The target is a polymerase beta nucleotidyltransferase domain-containing protein from Bacteria, a member of a broad family of enzymes that transfer nucleotides.

Target sequence: MDINNAIKILSESGCKEIFLFGSLVNGNFTNKSDIDIAVNGIKANEYFKILGKLIFSLNNSVDLVDLDENSRFVKFLLKKEELIRVA

The site is centered on target helices, where F48, L51, I55 and F56 form a greasy surface, with K49 and K53 adding positive charge. Beside it, the loop from L58 to S61 offers polar groups and exposed backbone, and D34, D63 and E69 supply negative charge. The binder is a 91-residue minibinder whose helices 1 and 3 make most of the contacts, with helix 2 adding a few.

Starting binder sequence: MARRRRRRRRRRRRRRRLPEGAVEEFQEAAAQVAETGDPEEAFGPFFDYLDDGRDELLEEAGDDEEERRLLERLLRTLQRPLRRLKRRAAQ

This is the structural model for those sequences.
């Protein structure tokens, strides 16, 4: 199951907290939906390595957001989206 | 043994699965980021290459639905992270 695999990969990569958002939270998730994941506790220079593990291990498309990044997108995510902690 | 290796190498080189080649290229670029700390330098040319050759890559993978899906997923998934990096570099 892609969600369980994603959590395992992210935990093994050293993520401190793992959250889901988007269609997984809104209740419209299918096998063709994107898996929207937000994490903290990773090193910025390891972001793409971790993303690659997800892309090539999962069947669904994935969007990985680094909550430690000081960006407008992260600010919008924290203000506008419901994040559900899963690890 | 050498003859069997040449046949497998020729087949893998000529009919190499596109998702496997893209995986190797992505992983190499990701390792470069870990070494240099510069995502744009590591990924910019790689993603531009994929974007420029997108139609050819999709056509070549079109014989294998699984490969086509993986390639499309790769291209779609990487757009956002790379746009974020390009925006930072352009500032």
């Amino acid at each position: 199951m892609d969600i369980n695999n994603a959590i395992k990969i992210l935990s093994e990569s050293g993520c401190k907290e793992i959250f889901l958002f988007g269609s997984l939270v809104n209740g419209n998730f299918t096998n063709k939906s994107d898996i929207d994941i937000a994490v903290n506790g990773i090193k910025a220079n390891e972001y793409f390595k971790i993303l690659g593990k997800l892309i090539f291990s999962l069947n669904n498309s994935v969007d990985l957001v680094d909550l430690d990044e000081n960006s407008r997108f992260v600010k919008f995510l924290l203000k506008k989206e419901e994040l559900i902690r899963v690890a | 043994m050498a003859r069997r290796r040449r046949r497998r190498r020729r087949r893998r080189r000529r009919r190499r699965r596109l998702p496997e080649g893209a995986v190797e290229e992505f992983q190499e670029a990701a390792a470069q980021v870990a070494e240099t700390g510069d995502p744009e330098e590591a990924f910019g040319p790689f993603f531009d290459y994929l974007d420029d050759g997108r139609d050819e890559l999709l056509e070549e993978a079109g014989d294998d639905e699984e490969e086509r899906r993986l390639l499309e997923r790769l291209l779609r998934t990487l757009q956002r992270p790379l746009r974020r990096l390009k925006r930072r570099a352009a500032q």

At each step, substitutions are made in the parent sequence, meaning the best design so far. Structures and binding effects alike are computed, not measured, and may be wrong.

The first step combines V23P + T77I + L82Y. In the parent sequence, V23 on helix 1 rests against the target's F56, while on helix 3 T77 touches I55 and V62 and L82 meets F48. Bottom line on V23P + T77I + L82Y: poorer predicted binding, so the parent sequence stands. None of the three new side chains can be placed reliably in the model. Proline tends to disrupt a helix, which may contribute, but the three effects cannot be separated.

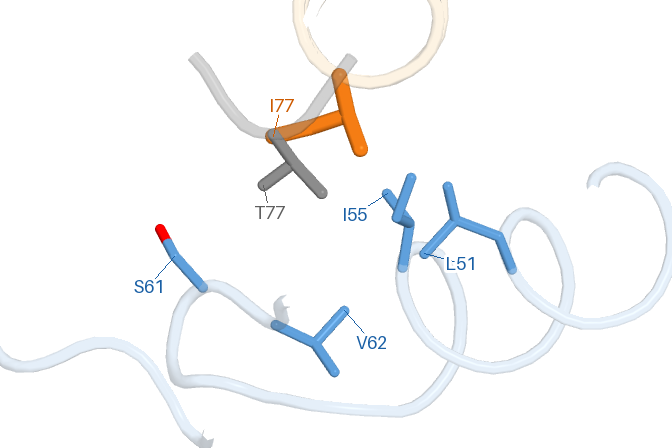
T77I on the binder, with the old side chain in gray, the new one in orange and the target's L51, I55, S61 and V62 in blue. Only one of the repeated predictions is pictured each time, with dashes for its possible hydrogen bonds; a bond that most other predictions lack is treated as absent in the text.

The next step returns to the same helix 1 position with V23A alone, replacing valine with a smaller side chain where it meets F56. It is through V23A that the binder is modified, and its predicted affinity for the target rises; alanine is carried forward. A23 still touches F56. Nearby, Q27 now hydrogen-bonds to the backbone of K49 and A34 reaches N45, while R73 leaves N59 and N60 and L78 leaves I55. The smaller side chain probably lets helix 1 settle closer.

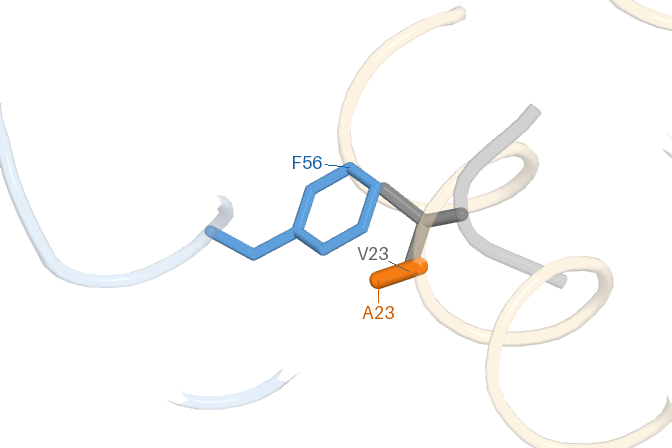
V23A on the binder, beside the target's F56.

R73K tests a helix 3 residue that lies by the target's loop, where R73 touches S61. The R73K variant shows unchanged predicted binding, and arginine is kept. K73 hydrogen-bonds to the backbone of I55 and L58 and rests against I55 and S61, while Q27 loses its bond to the backbone of K49. Both side chains are long and positively charged, which likely explains why one can stand in for the other.

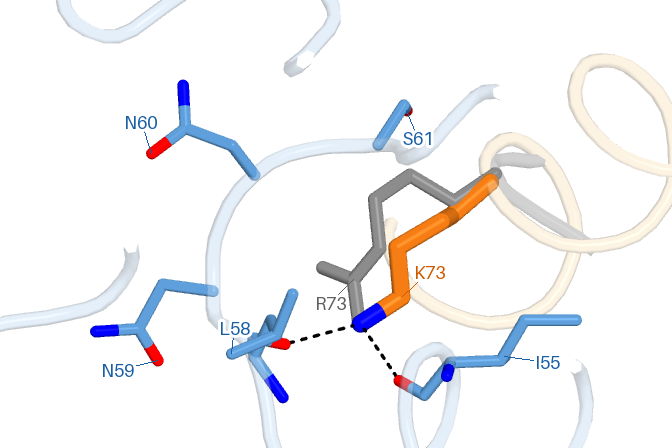
R73K on the binder, near the target's I55, L58, N59, N60 and S61.

Q27M changes a polar helix 1 residue that lies along K49 and hydrogen-bonds to its backbone. Bottom line on Q27M: predicted binding is unaffected, and glutamine stays. M27 gives up the hydrogen bond but touches K49 and G52. Elsewhere, R88 gains a salt bridge with E69, while A22, A34 and L82 lose their contacts with F56, N45 and F48. Greasy contact seems to make up for the lost polar one.

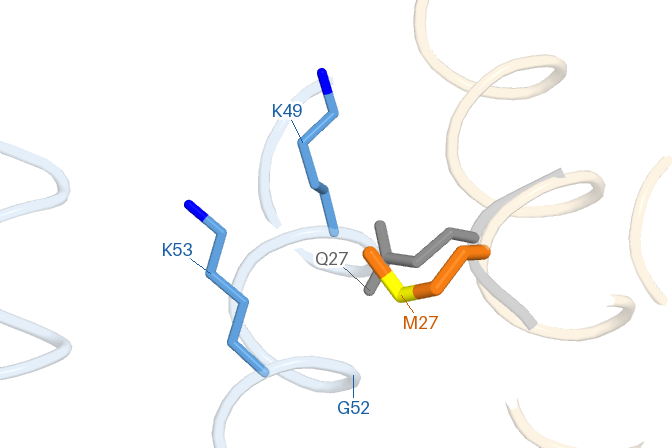
Q27M on the binder, near the target's K49, G52 and K53.

F26M + L85D alters two greasy residues. F26, on helix 1, lies among F48, L51, G52, I55 and F56; L85, on helix 3, touches F48. It is through F26M + L85D that the binder is modified, and its predicted affinity falls, so both original residues remain. The model gives no dependable placement for either new side chain. Methionine lacks an aromatic ring and aspartate puts charge near a phenylalanine, so either could be at fault; this pair alone cannot say which.

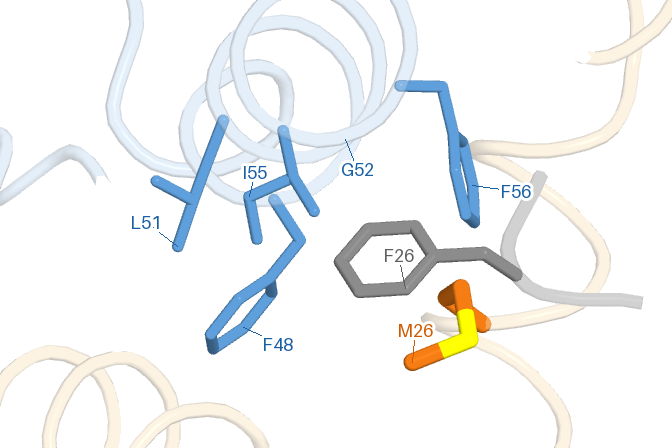
F26M on the binder, near the target's F48, L51, G52, I55 and F56.

L85D appears again, now in R76N + L85D. On helix 3, R76 hydrogen-bonds to S61 and L85 rests against F48. The R76N + L85D variant shows unchanged predicted binding, and the parent sequence is kept. Neither new residue holds a steady contact, and P81 also leaves L51. Since L85D is tolerated in this pairing, the loss in the previous step more likely stems from F26M, though that remains an inference.

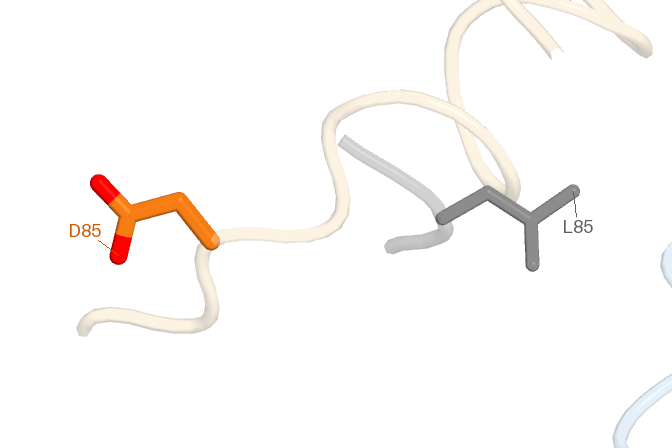
L85D, with the old binder laid onto the new pose.

The next step joins F26Y + G44A + T77D. F26 has the greasy surroundings already described, the binder's G44 on helix 2 has no steady contact, and T77 on helix 3 touches I55. Bottom line on F26Y + G44A + T77D: better predicted binding, and all three substitutions are carried forward. Y26 hydrogen-bonds to the backbone of F48 and G52 while still touching F48, G52 and F56. D77 hydrogen-bonds to S61 and to the backbone of V62, despite lying near the like-charged D34. A44 still touches nothing steadily. R84 also forms a salt bridge with D63. The added polar contacts are a likely reason, but the three substitutions are not separated.

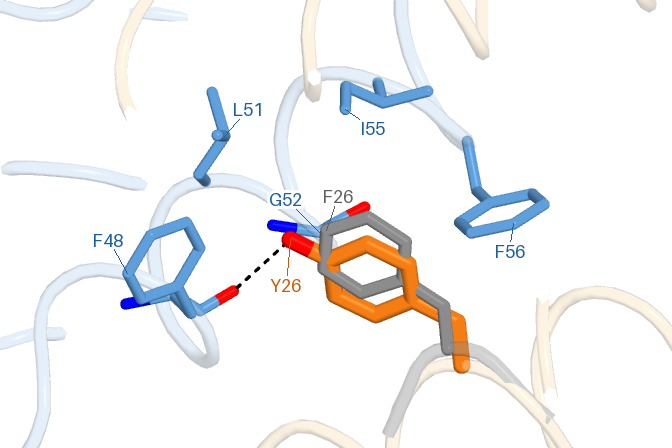
F26Y on the binder, near the target's F48, L51, G52, I55 and F56.

L74Y + L75R changes neighbors on helix 3. L74 rests against I55 and F56, while L75 has no steady contact. It is through L74Y + L75R that the binder is modified, and its predicted affinity rises by a large margin; both substitutions join the parent sequence. Y74 touches the same two target residues, R75 touches none, and F46 now meets F56. A30 leaves K49, and R80 loses its salt bridge with D63. An aromatic ring suits this greasy patch, but the contacts do not fully explain so large a gain, nor can it be divided between the two.

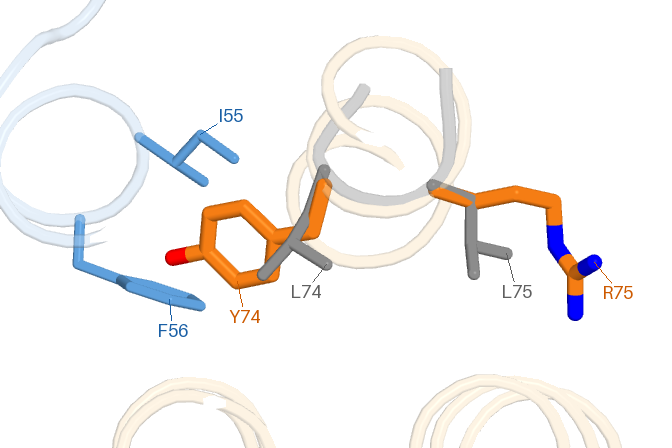
L74Y + L75R on the binder, near the target's I55 and F56.

Y26W enlarges the helix 1 aromatic that hydrogen-bonds to the backbone of F48 and G52 and touches F48, G52, I55 and F56. The Y26W variant shows poorer predicted binding, and tyrosine stays. W26 keeps the bond to the backbone of F48 but not the one to G52. The pose shifts, and R73 loses its bonds to the backbone of L58 and N60, even as L18 and Q27 gain contacts with F56 and K49. The bulkier ring probably fits less well.

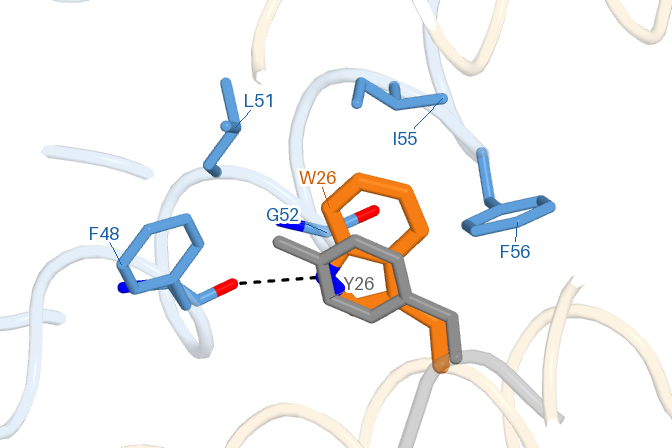
Y26W on the binder, near the target's F48, L51, G52, I55 and F56.

A22S + Y74F + L78S touches helices 1 and 3. A22 rests against F56, Y74 against I55 and F56, and L78 against F48. Bottom line on A22S + Y74F + L78S: much poorer predicted binding, and none is kept. S22 and F74 hold their contacts, but S78 has only a marginal one with I55, and Y26 loses its bonds to the backbone of F48 and G52. Replacing greasy leucine with small, polar serine may weaken the packing, though the three substitutions remain entangled.

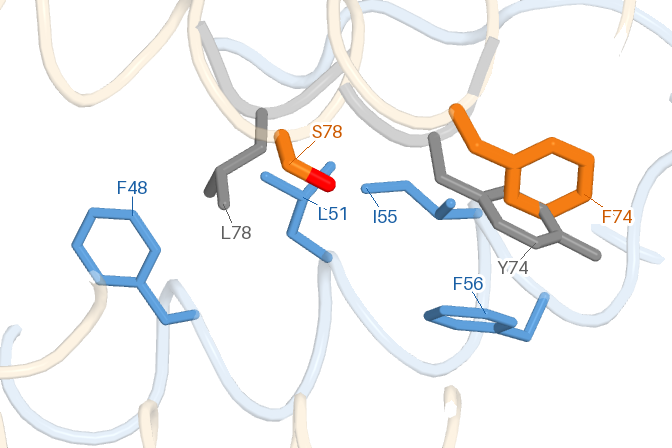
Y74F + L78S on the binder, near the target's F48, L51, I55 and F56.

R76I replaces a charged helix 3 residue that now has only a slight contact with S61. It is through R76I that the binder is modified, and its predicted affinity falls sharply; arginine stays. I76 has no steady contact, while L18 gains one with F56 and R73 a hydrogen bond to the backbone of N59. These contacts do not explain the size of the loss.

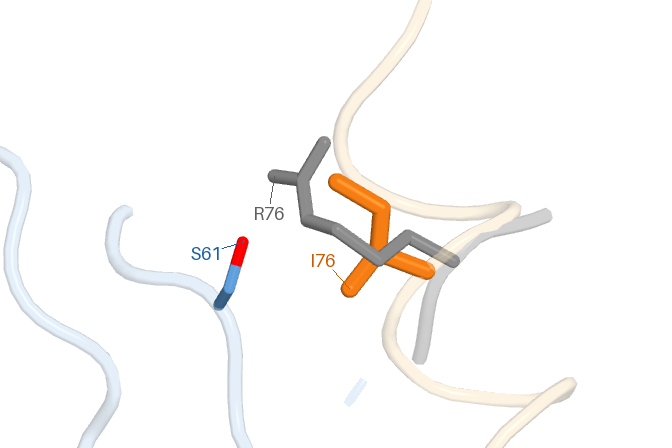
R76I on the binder, near the target's S61.

F46I alters a helix 2 residue that rests against F56. The F46I variant shows much poorer predicted binding, and phenylalanine stays. I46 has no steady contact, and the binder takes up a different pose. Isoleucine is greasy too, so the lost aromatic ring is the likelier cause.

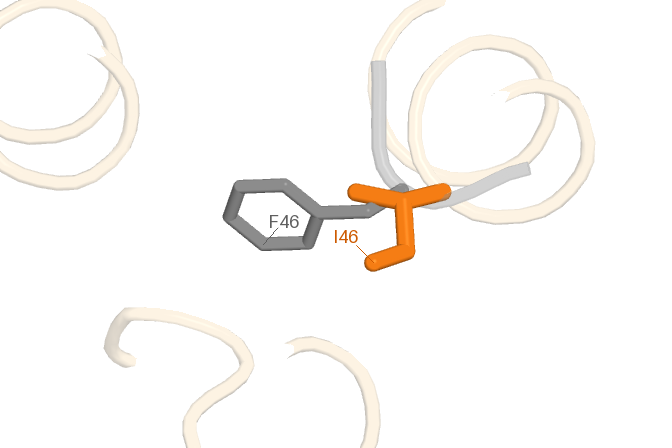
F46I, with the old binder laid onto the new pose.

R73Y returns to the residue by the loop, where R73 now hydrogen-bonds to the backbone of L58 and N60 and touches N60 and S61. Bottom line on R73Y: much poorer predicted binding, so arginine remains. Y73 has no steady contact, Y74 leaves I55 and F56, and Y26 loses its bond to the backbone of G52. Tyrosine lacks the long, charged chain that arginine and lysine share, which probably matters here.

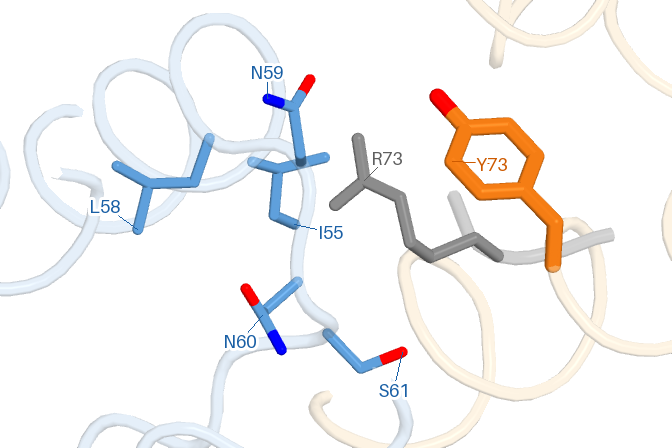
R73Y on the binder, near the target's I55, L58, N59, N60 and S61.

V33I + D77E makes two conservative changes. V33 on helix 1 touches F48; D77 on helix 3 touches I55, S61 and V62, with hydrogen bonds to S61 and the backbone of V62. It is through V33I + D77E that the binder is modified, and its predicted affinity falls sharply; neither is kept. I33 still meets F48. E77 keeps the bond to the backbone of V62 but loses the one to S61, and Y26 loses its bond to the backbone of G52. Glutamate's extra length may spoil the fit, but V33I cannot be excluded as a cause.

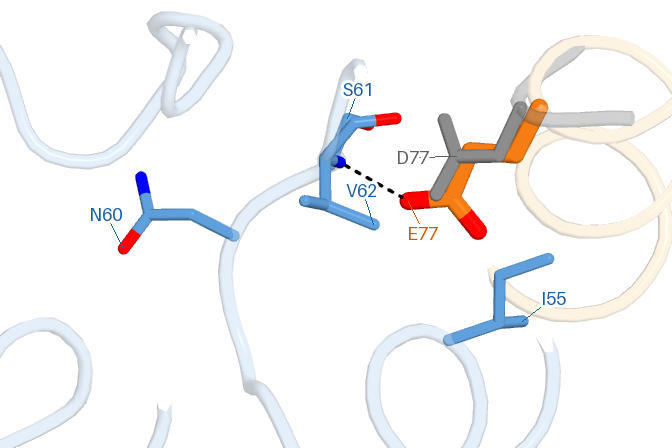
D77E on the binder, near the target's I55, N60, S61 and V62.

R73N + R76L changes two helix 3 arginines: R73, bonded to the backbone of L58 and N60, and R76, slightly in contact with S61. The R73N + R76L variant shows poorer predicted binding, and both arginines stay. Neither new side chain has a steady contact. The pose shifts, and Y26 loses its bonds to the backbone of F48 and G52, though R16, L18 and Q27 gain contacts. Asparagine is shorter and uncharged, a plausible part of the loss, but the pair is not separated.

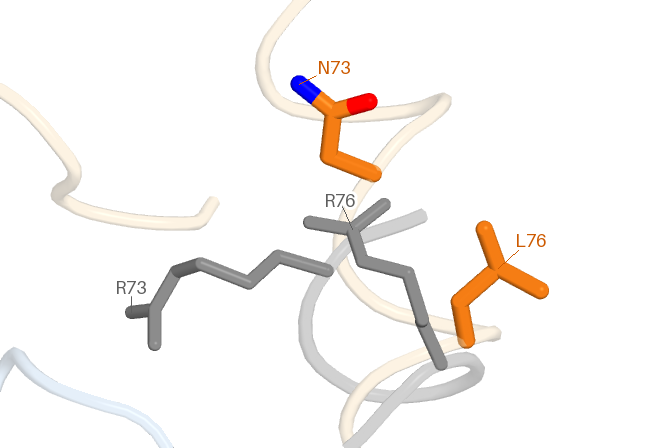
R73N + R76L, with the old binder laid onto the new pose.

P19L changes a residue near the start of helix 1 that has no steady contact. Bottom line on P19L: better predicted binding, and leucine is carried forward. L19 touches K49, G52, K53 and F56. The pose shifts: R15 meets F56, A23 moves from F56 to K49, and Y26 gains A44 but loses its bond to the backbone of F48. The new greasy contact probably outweighs what is lost.

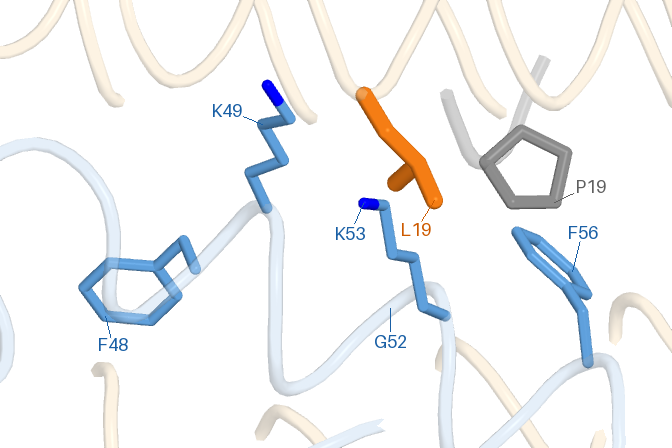
P19L, with the old binder laid onto the new pose, near the target's F48, K49, G52, K53 and F56.

This last parent sequence is the best design overall, with predicted binding far better than that of the start. It carries P19L, V23A, F26Y, G44A, L74Y, L75R and T77D.

Final binder sequence: MARRRRRRRRRRRRRRRLLEGAAEEYQEAAAQVAETGDPEEAFAPFFDYLDDGRDELLEEAGDDEEERRLLERYRRDLQRPLRRLKRRAAQ

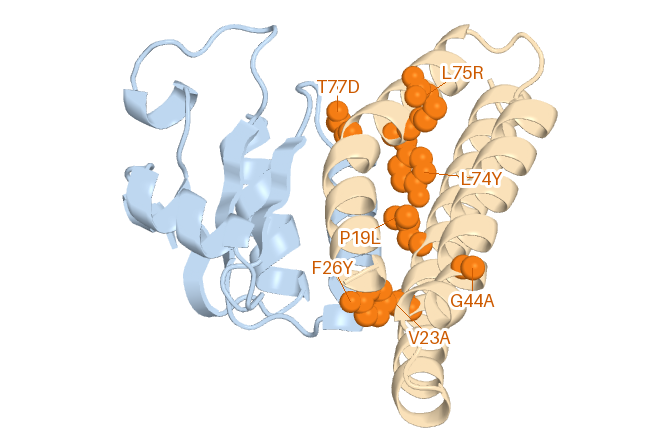
The whole final complex, with the target in pale blue, the binder in pale orange and the side chains that differ from the start as orange spheres.

The predictions favor a binder that covers the target's greasy helical surface and also satisfies its polar edge. On helix 1, position 19 favors leucine, which reaches F56 and the neighboring lysines, and position 23 favors small alanine; proline there is best avoided, though it was tried only in company. Position 26 favors tyrosine over tryptophan, and probably over methionine. Its backbone hydrogen bonds are absent from the final model, where it touches A44, N45 and F48, so they cannot be its whole value.

On helix 2, position 46 needs phenylalanine rather than isoleucine. On helix 3, position 73 wants a long, positive side chain, arginine or lysine, to reach the loop backbone; tyrosine fails there, and asparagine probably does too. Position 74 appears to suit tyrosine, and position 77 aspartate, which bonds to S61 and the backbone of V62, but both arrived with other substitutions. Position 76 should not be isoleucine, and leucine is doubtful, although the contacts do not show why. Position 78 is probably best left as leucine. Finally, R80 and R88 form salt bridges with D34 and E69 in the final model, a sensible use of positive charge against the target's acids, though neither arginine was itself varied.